# Side-chain preferences of a minibinder for SecB

The target is the preprotein translocase subunit SecB from Bacillota. Its site comprises an exposed strand, which offers backbone hydrogen bonds, and an adjacent helical surface with a nonpolar centre and charged margins. The 63-residue minibinder meets these with its third strand and its helix. All structures and outcomes here are computed, with no binding measurements behind them.

Target sequence: MITQLHARRKNMEVRSKYESALILDKIEIIESSFRKKDGSLDDLELGVQVDHSLNKIGDDKFELILTTKVADQDEKVCVWVKGRAIFNTQQENMSILERNAIAILFPYIRSYISTITTQPGMAPILLPAMNIVAMLNDQKKN

Starting binder: DEDEEIEIDGERGEDEDGNLIFTFESDGFEQVFRVPRDMDDEDVEEVFANLADVFEDFVRENQ

Predicted complex (target, then binder):
């Protein structure tokens, strides 16, 4: 029955006040770096910093740039990843579009960080599942 | 207000090409997402949960 949802969306008017289809076209990593110092990395307290920008790049087409930095206070480990996502949507509310786009892109970046920090003798960096929307709202209040 | 509970119907599915379809509905609001299945099940669950949280906040803000 779930397949009926995608077919109905192409052929139905939806009466939702804020209904819109957000279609992810492309996700890519456009920059990244991973550095670590010699020595044990066990028991490091890692911090996460996320920055973003949302840009309209065409008719119903938007670009989200999301940058994630993971490091301890002394930068014994430092990972930096810049991801880019392209969306098609008729959504006119930029605030909700921004939050939705980040919600989609962040898990991809989290997986990429695990990939680039994978090596023999080291556990990859696995960011926990986090409420990314709440975290970004806290950063914006700065 | 702080204990007010919002019920959200969330559904997951696939289109004919295998893309993930997420649909959220509550209180007359509806949002739909189409995302290529280029992630593992744990990432899919995280995206779904993140989008549900965003949708809940959106509904609460527009009541």
């Amino acid at each position: 029955m779930i397949t009926q949802l995608h077919a109905r969306r192409k052929n139905m008017e939806v009466r939702s006040k804020y209904e819109s289809a957000l279609i992810l076209d492309k996700i890519e990593i456009i920059e990244s770096s991973f550095r670590k110092k010699d020595g044990s990395l066990d028991d490091l307290e890692l911090g996460v910093q996320v920055d973003h920008s949302l840009n309209k790049i065409g008719d119903d087409k938007f670009e989200l740039i999301l940058t994630t930095k993971v490091a301890d206070q002394d930068e014994k480990v430092c990972v930096w990843v810049k991801g880019r996502a392209i969306f098609n949507t008729q959504q006119e509310n930029m605030s909700i579009l921004e939050r939705n786009a980040i919600a989609i892109l962040f898990p991809y970046i989290r997986s990429y960080i695990s990939t680039i920090t994978t090596q023999p003798g080291m556990a990859p960096i696995l960011l926990p599942a986090m409420n990314i929307v709440a975290m970004l709202n806290d950063q914006k209040k700065n | 207000d702080e204990d007010e509970e919002i019920e959200i119907d969330g559904e997951r599915g696939e289109d004919e090409d295998g893309n993930l379809i997420f649909t959220f509905e509550s209180d007359g609001f509806e949002q739909v997402f189409r995302v290529p299945r280029d992630m593992d099940d744990e990432d899919v669950e995280e995206v779904f949960a993140n989008l549900a949280d965003v949708f809940e906040d959106f509904v609460r803000e527009n009541q």

Each round alters the template, the best design so far. Residues belong to the binder unless identified as the target's.

## Round 1: F29L, V54H and N62Y

In the helix, V54 rests against target I96, R99 and V133, while F29 and N62 have no steady partners. With these changes, the binder is expected to bind far less tightly. No reliable pose emerges. A larger, polar histidine may fit poorly where valine sat, although the other changes could contribute.

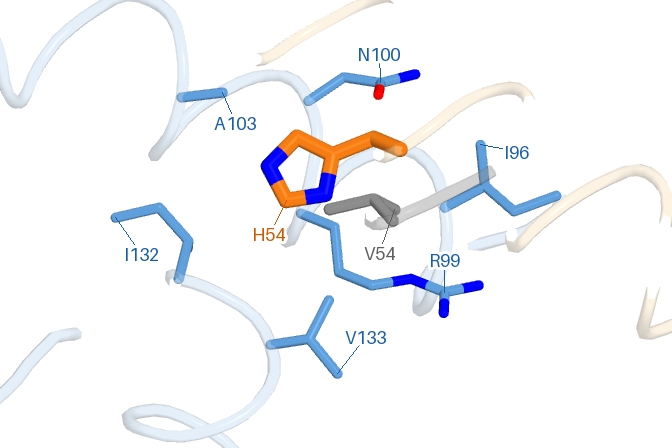
V54H beside target I96, R99 and V133, with the old side chain gray, the new one orange and target residues blue. Dashes in these pictures mark polar contacts in a single prediction; the description keeps to bonds found in a majority of the models.

## Round 2: F29W

F29, in the third strand, makes no lasting contact with SecB. The F29W variant should bind less tightly than the template, according to the prediction. Tryptophan only grazes target R15 and the binder shifts, suggesting that the larger ring disturbs the fit without finding useful packing.

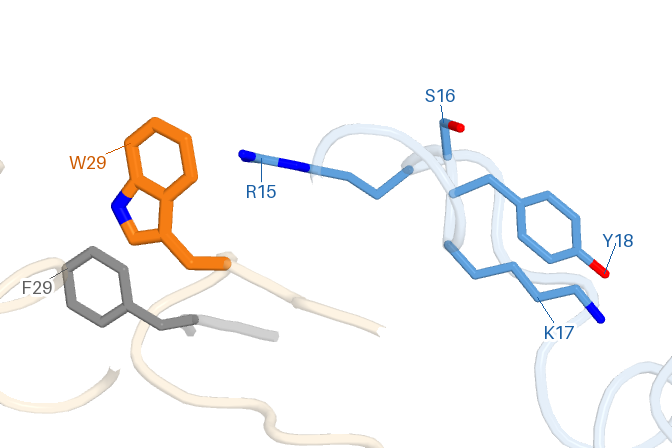
F29W near target R15, S16, K17 and Y18.

## Round 3: I21L and E61Y

I21, in the second strand, has no steady target contact, whereas helical E61 forms a salt bridge with target R99. Per the model, the pair probably impairs recognition. Neither replacement engages SecB, and the shifted binder loses the packing of V35 against target I104. Removing the charge pair may account for part of the cost.

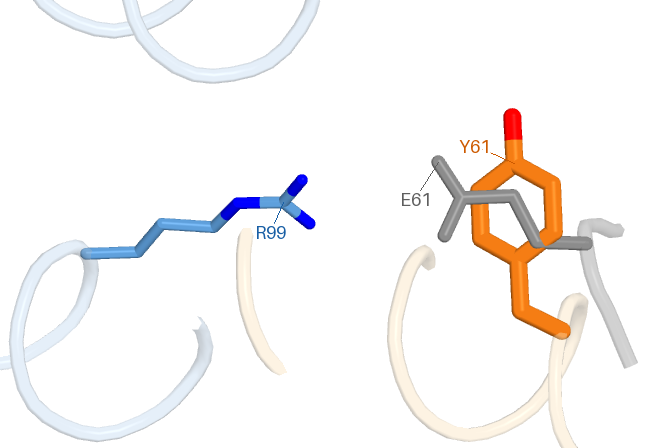
E61Y beside target R99.

## Round 4: E30K, L51M and E61V

E30 and E61 form salt bridges with target R9 and R99, respectively, and L51 lies against target N100, A103 and I104. With these changes, the binder is expected to bind less tightly. Both bridges disappear, M51 misses target A103, and V32 and R34 lose backbone hydrogen bonds as the pose moves. Looser strand pairing is a plausible cause, though no single change can be blamed.

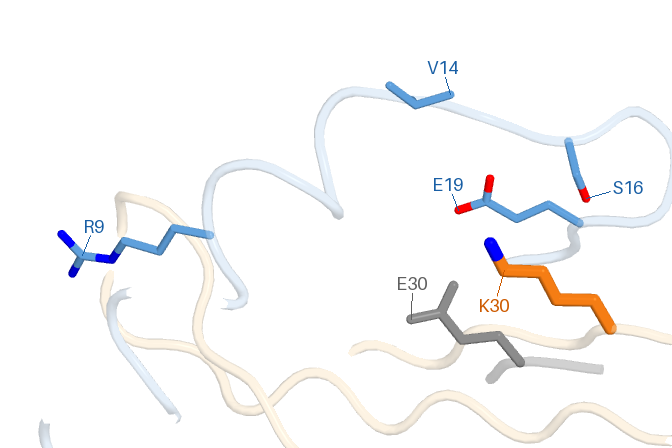
E30K near target R9, S16 and E19.

## Round 5: E30D and N62R

E30 pairs with target R9, while N62, at the helix end, has no regular partner. This variant should bind about as well as the template in the model, and is not retained. D30 brushes target K17 and S20, R62 stays free, and the salt bridges from positions 30 and 61 lapse. New contacts, including a hydrogen bond from N50 to the backbone of target I132, may compensate.

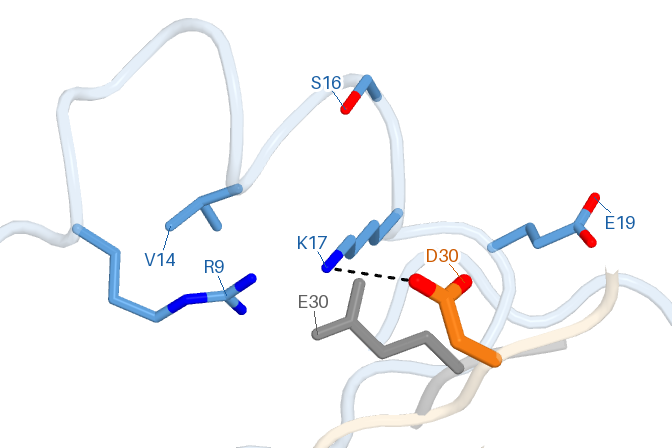
E30D near target R9, K17 and E19.

## Round 6: F29Y, R34Q and E46G

F29 is unengaged, R34 pairs with the backbone of target L22 and L24, and E46 contacts target P107, R110 and A129. Per the model, these changes probably impair recognition. Y29 reaches target Y18 and Q34 preserves the backbone bonds, but G46 loses its position's packing and its salt bridge to target R110. Glycine may also destabilize the helix.

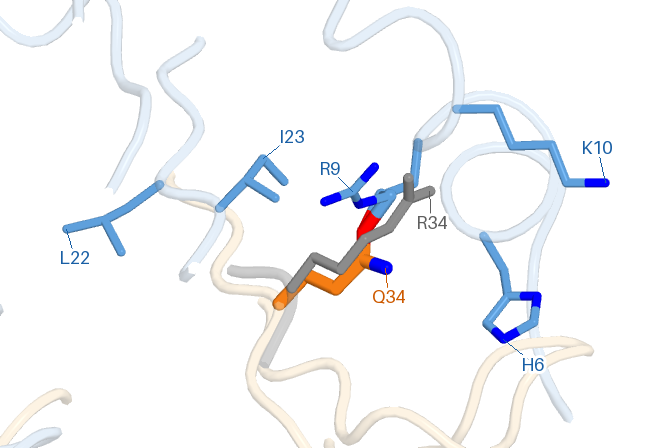
R34Q beside target L22 and I23.

## Round 7: V47I

V47 faces target I104 and P107 from the binder's helix. With V47I, the binder is expected to bind more tightly, and this design becomes the template. Isoleucine keeps the same partners, and its extra carbon probably fills the nonpolar space better. The pose adjusts, giving up several contacts, including the salt bridge between D43 and target R110.

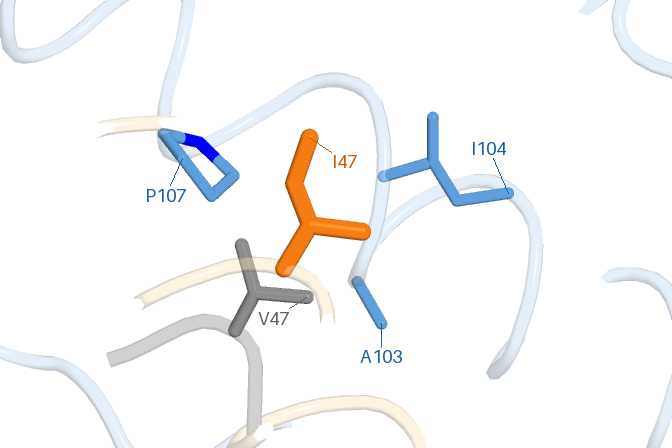
V47I against target A103, I104 and P107.

## Round 8: F33V and D57Q

F33 extends from the strand to target L22 and N100, while helical D57 scarcely reaches target R99. The variant is predicted to bind less tightly than the template. V33 retains only target L22, and Q57 hydrogen-bonds to target R99. The binder shifts, breaking hydrogen bonds from D43 and N50, which may matter more than either local difference.

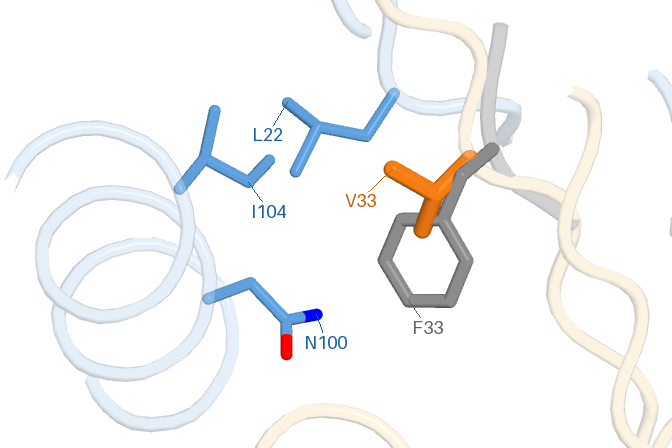
F33V beside target L22, N100 and I104.

## Round 9: I21W, D43A and L51Q

I21 has no target partner, D43 hydrogen-bonds to target S111, and L51 covers target N100, A103 and I104. Per the model, the combination probably impairs recognition severely. The binder cannot be placed with confidence. Burying a polar glutamine at position 51 is a likely penalty, but the three effects cannot be separated.

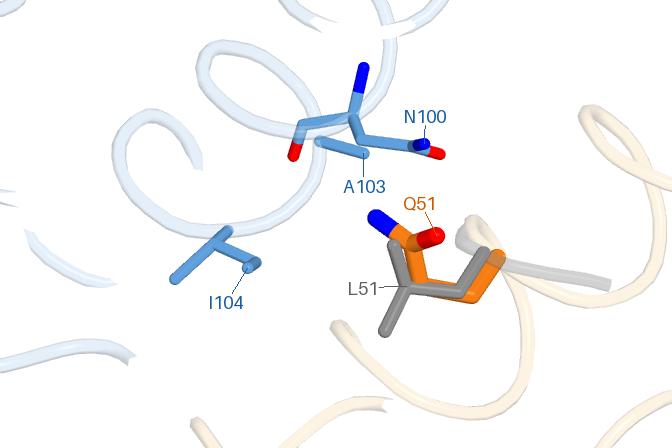
L51Q near target N100, A103 and I104, with the variant laid onto the earlier design's pose.

## Round 10: E16D and E30S

In the current template, neither loop residue E16 nor strand residue E30 holds a steady target contact. With both changes, the binder is expected to bind more tightly, and both are carried forward. D16 remains unengaged, but S30 forms backbone hydrogen bonds with target Y18 and S20. G28 also pairs with target Y18, and D27 gains a salt bridge to target K17. Serine's small size may let the strands pair over a longer stretch.

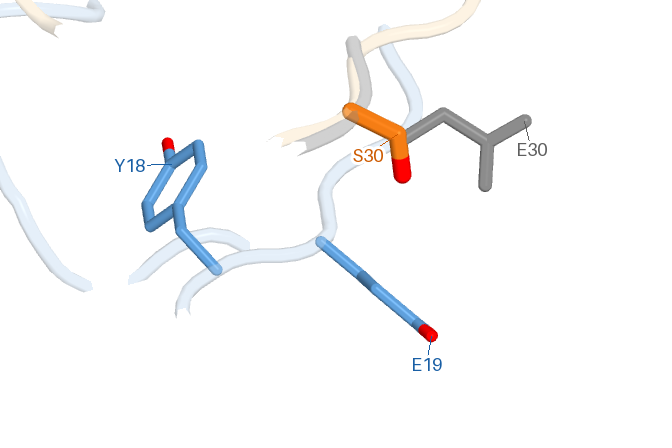
E30S beside target Y18 and E19, with the old binder laid onto the new pose.

## Round 11: D27N and S30E

D27 holds the salt bridge to target K17, and S30 pairs with target Y18 and S20. This variant should, by prediction, bind less tightly than the template. N27 loses its partner, E30 only skims target R15 and Y18, and G28 and Q31 lose hydrogen bonds. Together, the changes appear to unzip the extended pairing.

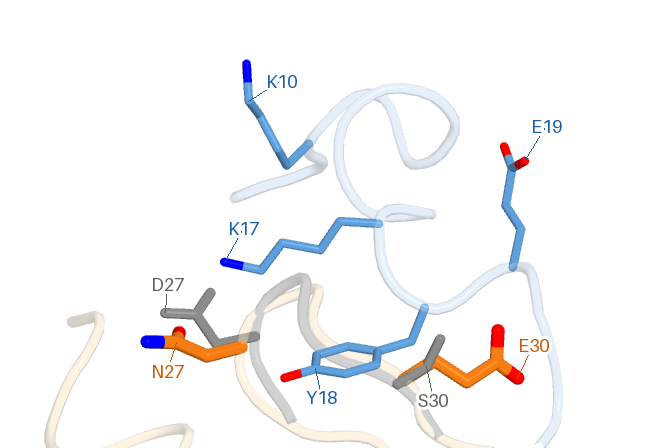
S30E and D27N near target K17, Y18 and E19.

## Round 12: F29H, S30N and D40H

F29 now leans on target K17 and Y18, beside the backbone bonds of S30, while loop residue D40 is free. Per the model, these changes probably impair recognition greatly. H29 disengages, N30 makes only glancing contacts, and H40 hardly reaches target S111. D27 and G28 also let go, suggesting that this end of the strand peels away.

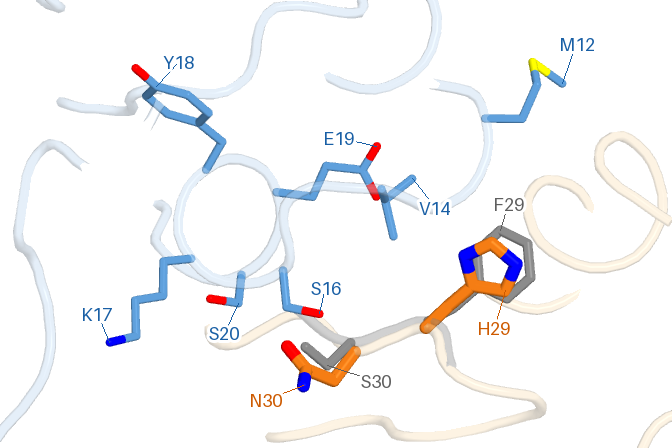
S30N and F29H near target K17, Y18, E19 and S20.

## Round 13: S30E and Q31S

S30 pairs with the target strand, while Q31 touches target Y18 and hydrogen-bonds to target S20 and N100. With these changes, the binder is expected to bind far less tightly. E30 still pairs with target Y18 and takes over the salt bridge to target K17, but D27, G28 and F29 lose contacts. S31 seems too short to replace glutamine's links, which may compound that disruption.

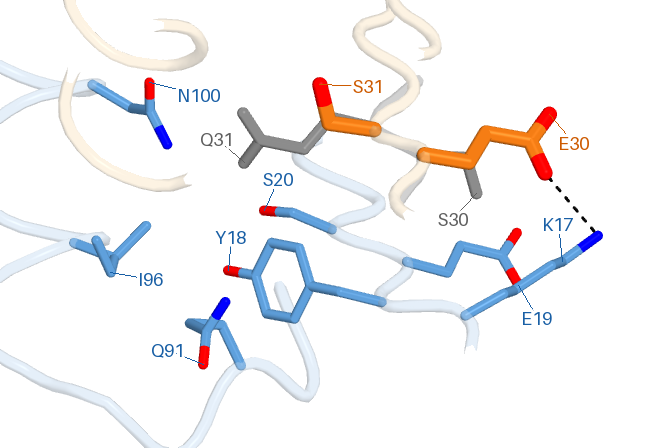
S30E and Q31S among target K17, Y18, S20 and N100.

## Round 14: D9L and I47M

D9, in the first strand, has no steady target contact, while I47 sits against target I104 and P107. The modelled variant should bind about as well as the template, which is kept. L9 remains free, and M47 touches only target I104. Methionine preserves the nonpolar character, and new packing between M39 and target Y108 may offset the losses.

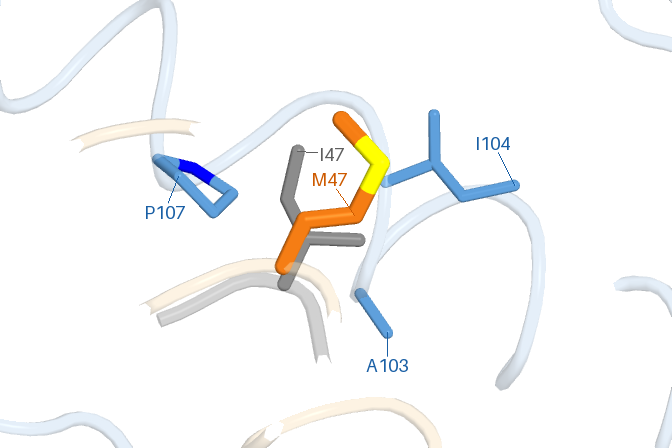
I47M beside target A103, I104 and P107.

## Round 15: I47V, N50A and V54A

Along the helix, I47 meets target I104 and P107, N50 hydrogen-bonds to the backbone of target A103, and V54 touches target R99. Per the model, shortening all three probably impairs recognition. V47 and A54 keep their partners, but A50 loses the hydrogen bond and the pose moves. A less complete fit is plausible, consistent with round 7.

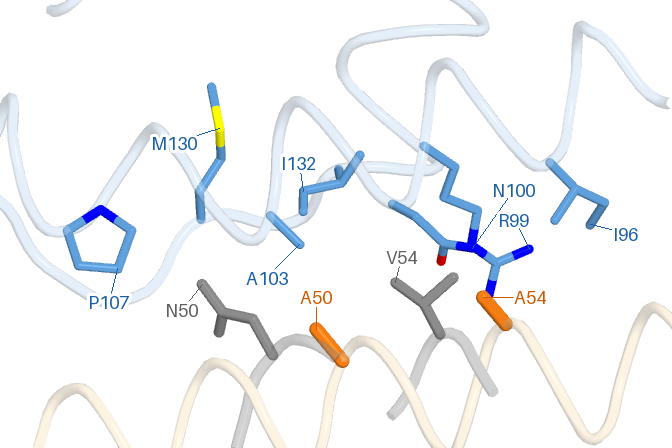
V54A and N50A near target R99, N100 and A103.

## Round 16: E46D and I47M

E46 lies against target P107 and bridges to target R110, while I47 contacts target I104 and P107. With this pair, the binder is expected to bind far less tightly. M47 keeps both partners, whereas D46 touches only target A129. Since methionine was tolerated in round 14, E46D is the likelier cause. Aspartate favors helices less and holds its charge nearer the backbone, which may be unsuitable beside the target's proline.

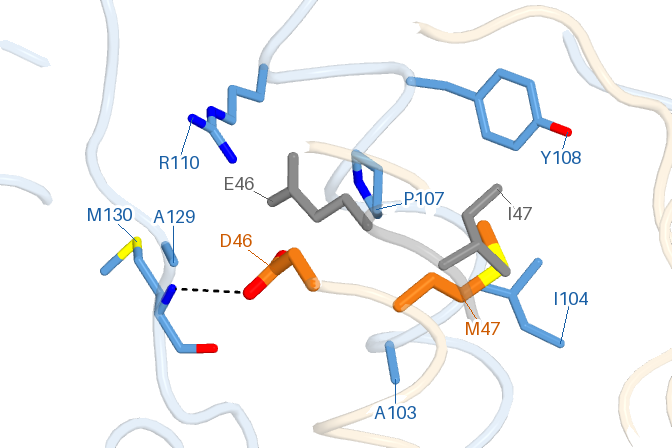
I47M and E46D near target I104, P107, R110 and A129.

## Round 17: F33V, D43I and E46A

F33 touches target L22 and N100, D43 hydrogen-bonds to target S111, and E46 engages target P107 and R110. The variant should bind more tightly in the model, and it becomes the template. I43 spreads across target P107, Y108 and S111, A46 retains target P107, and M39 gains target Y108. Nonpolar packing and helix-friendly alanine may outweigh the lost polar bonds. V33 touches only target L22 and, given round 8, need not be beneficial itself.

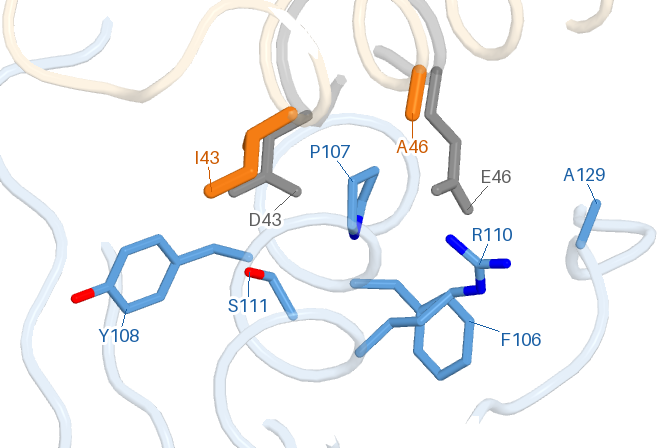
D43I and E46A beside target P107, Y108, R110 and S111.

## Round 18: Q31K, I47N and F58R

Q31 now makes only faint contacts, I47 rests on target I104 and P107, and F58 lies against target Y18 and I96. Per the model, these changes probably impair recognition severely. K31 hydrogen-bonds to target N100 and R58 forms a salt bridge with target E19, but N47 nearly disengages and G28 loses its backbone pairing. The new polar links apparently cannot replace close packing and strand pairing.

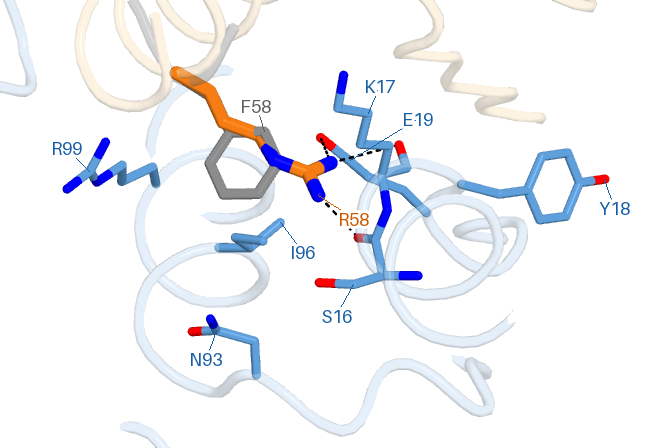
F58R among target K17, Y18, E19 and I96.

## The resulting design

The best design comes from round 17 and carries E16D, E30S, F33V, D43I, E46A and V47I. It is predicted to bind far more tightly than the starting binder, with a confidently modelled interface.

Final binder: DEDEEIEIDGERGEDDDGNLIFTFESDGFSQVVRVPRDMDDEIVEAIFANLADVFEDFVRENQ

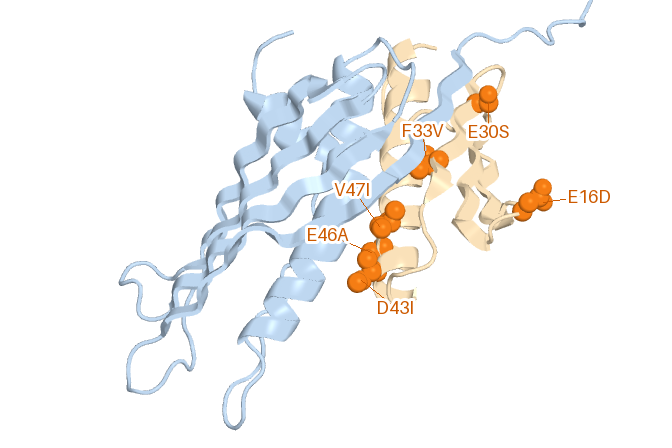
The final complex, with the target pale blue, the binder pale orange and side chains that differ from the start as orange spheres.

## What SecB asks of a binder

The predictions favor extended backbone pairing, in which binder positions 28, 30, 32 and 34 run alongside target K17 to L24. This pairing fares best with a small serine at position 30, supported by phenylalanine at 29 and an aspartate at 27 facing target K17.

On the helix, they favor a nonpolar face over target A103, I104, P107 and Y108: isoleucine at 43 and 47, alanine at 46 and leucine at 51. V54 and F58 continue that face, while N50 supplies a hydrogen bond and E61 a peripheral salt bridge. Of the retained changes, only V47I was tested alone, so the others are supported as combinations.

The predictions disfavor tryptophan at 29, along with combinations that put polar side chains at 47, 51, 54 or 58, or glycine or aspartate at 46. A new salt bridge appears to be a poor trade when it comes at the expense of the paired strand or the nonpolar centre.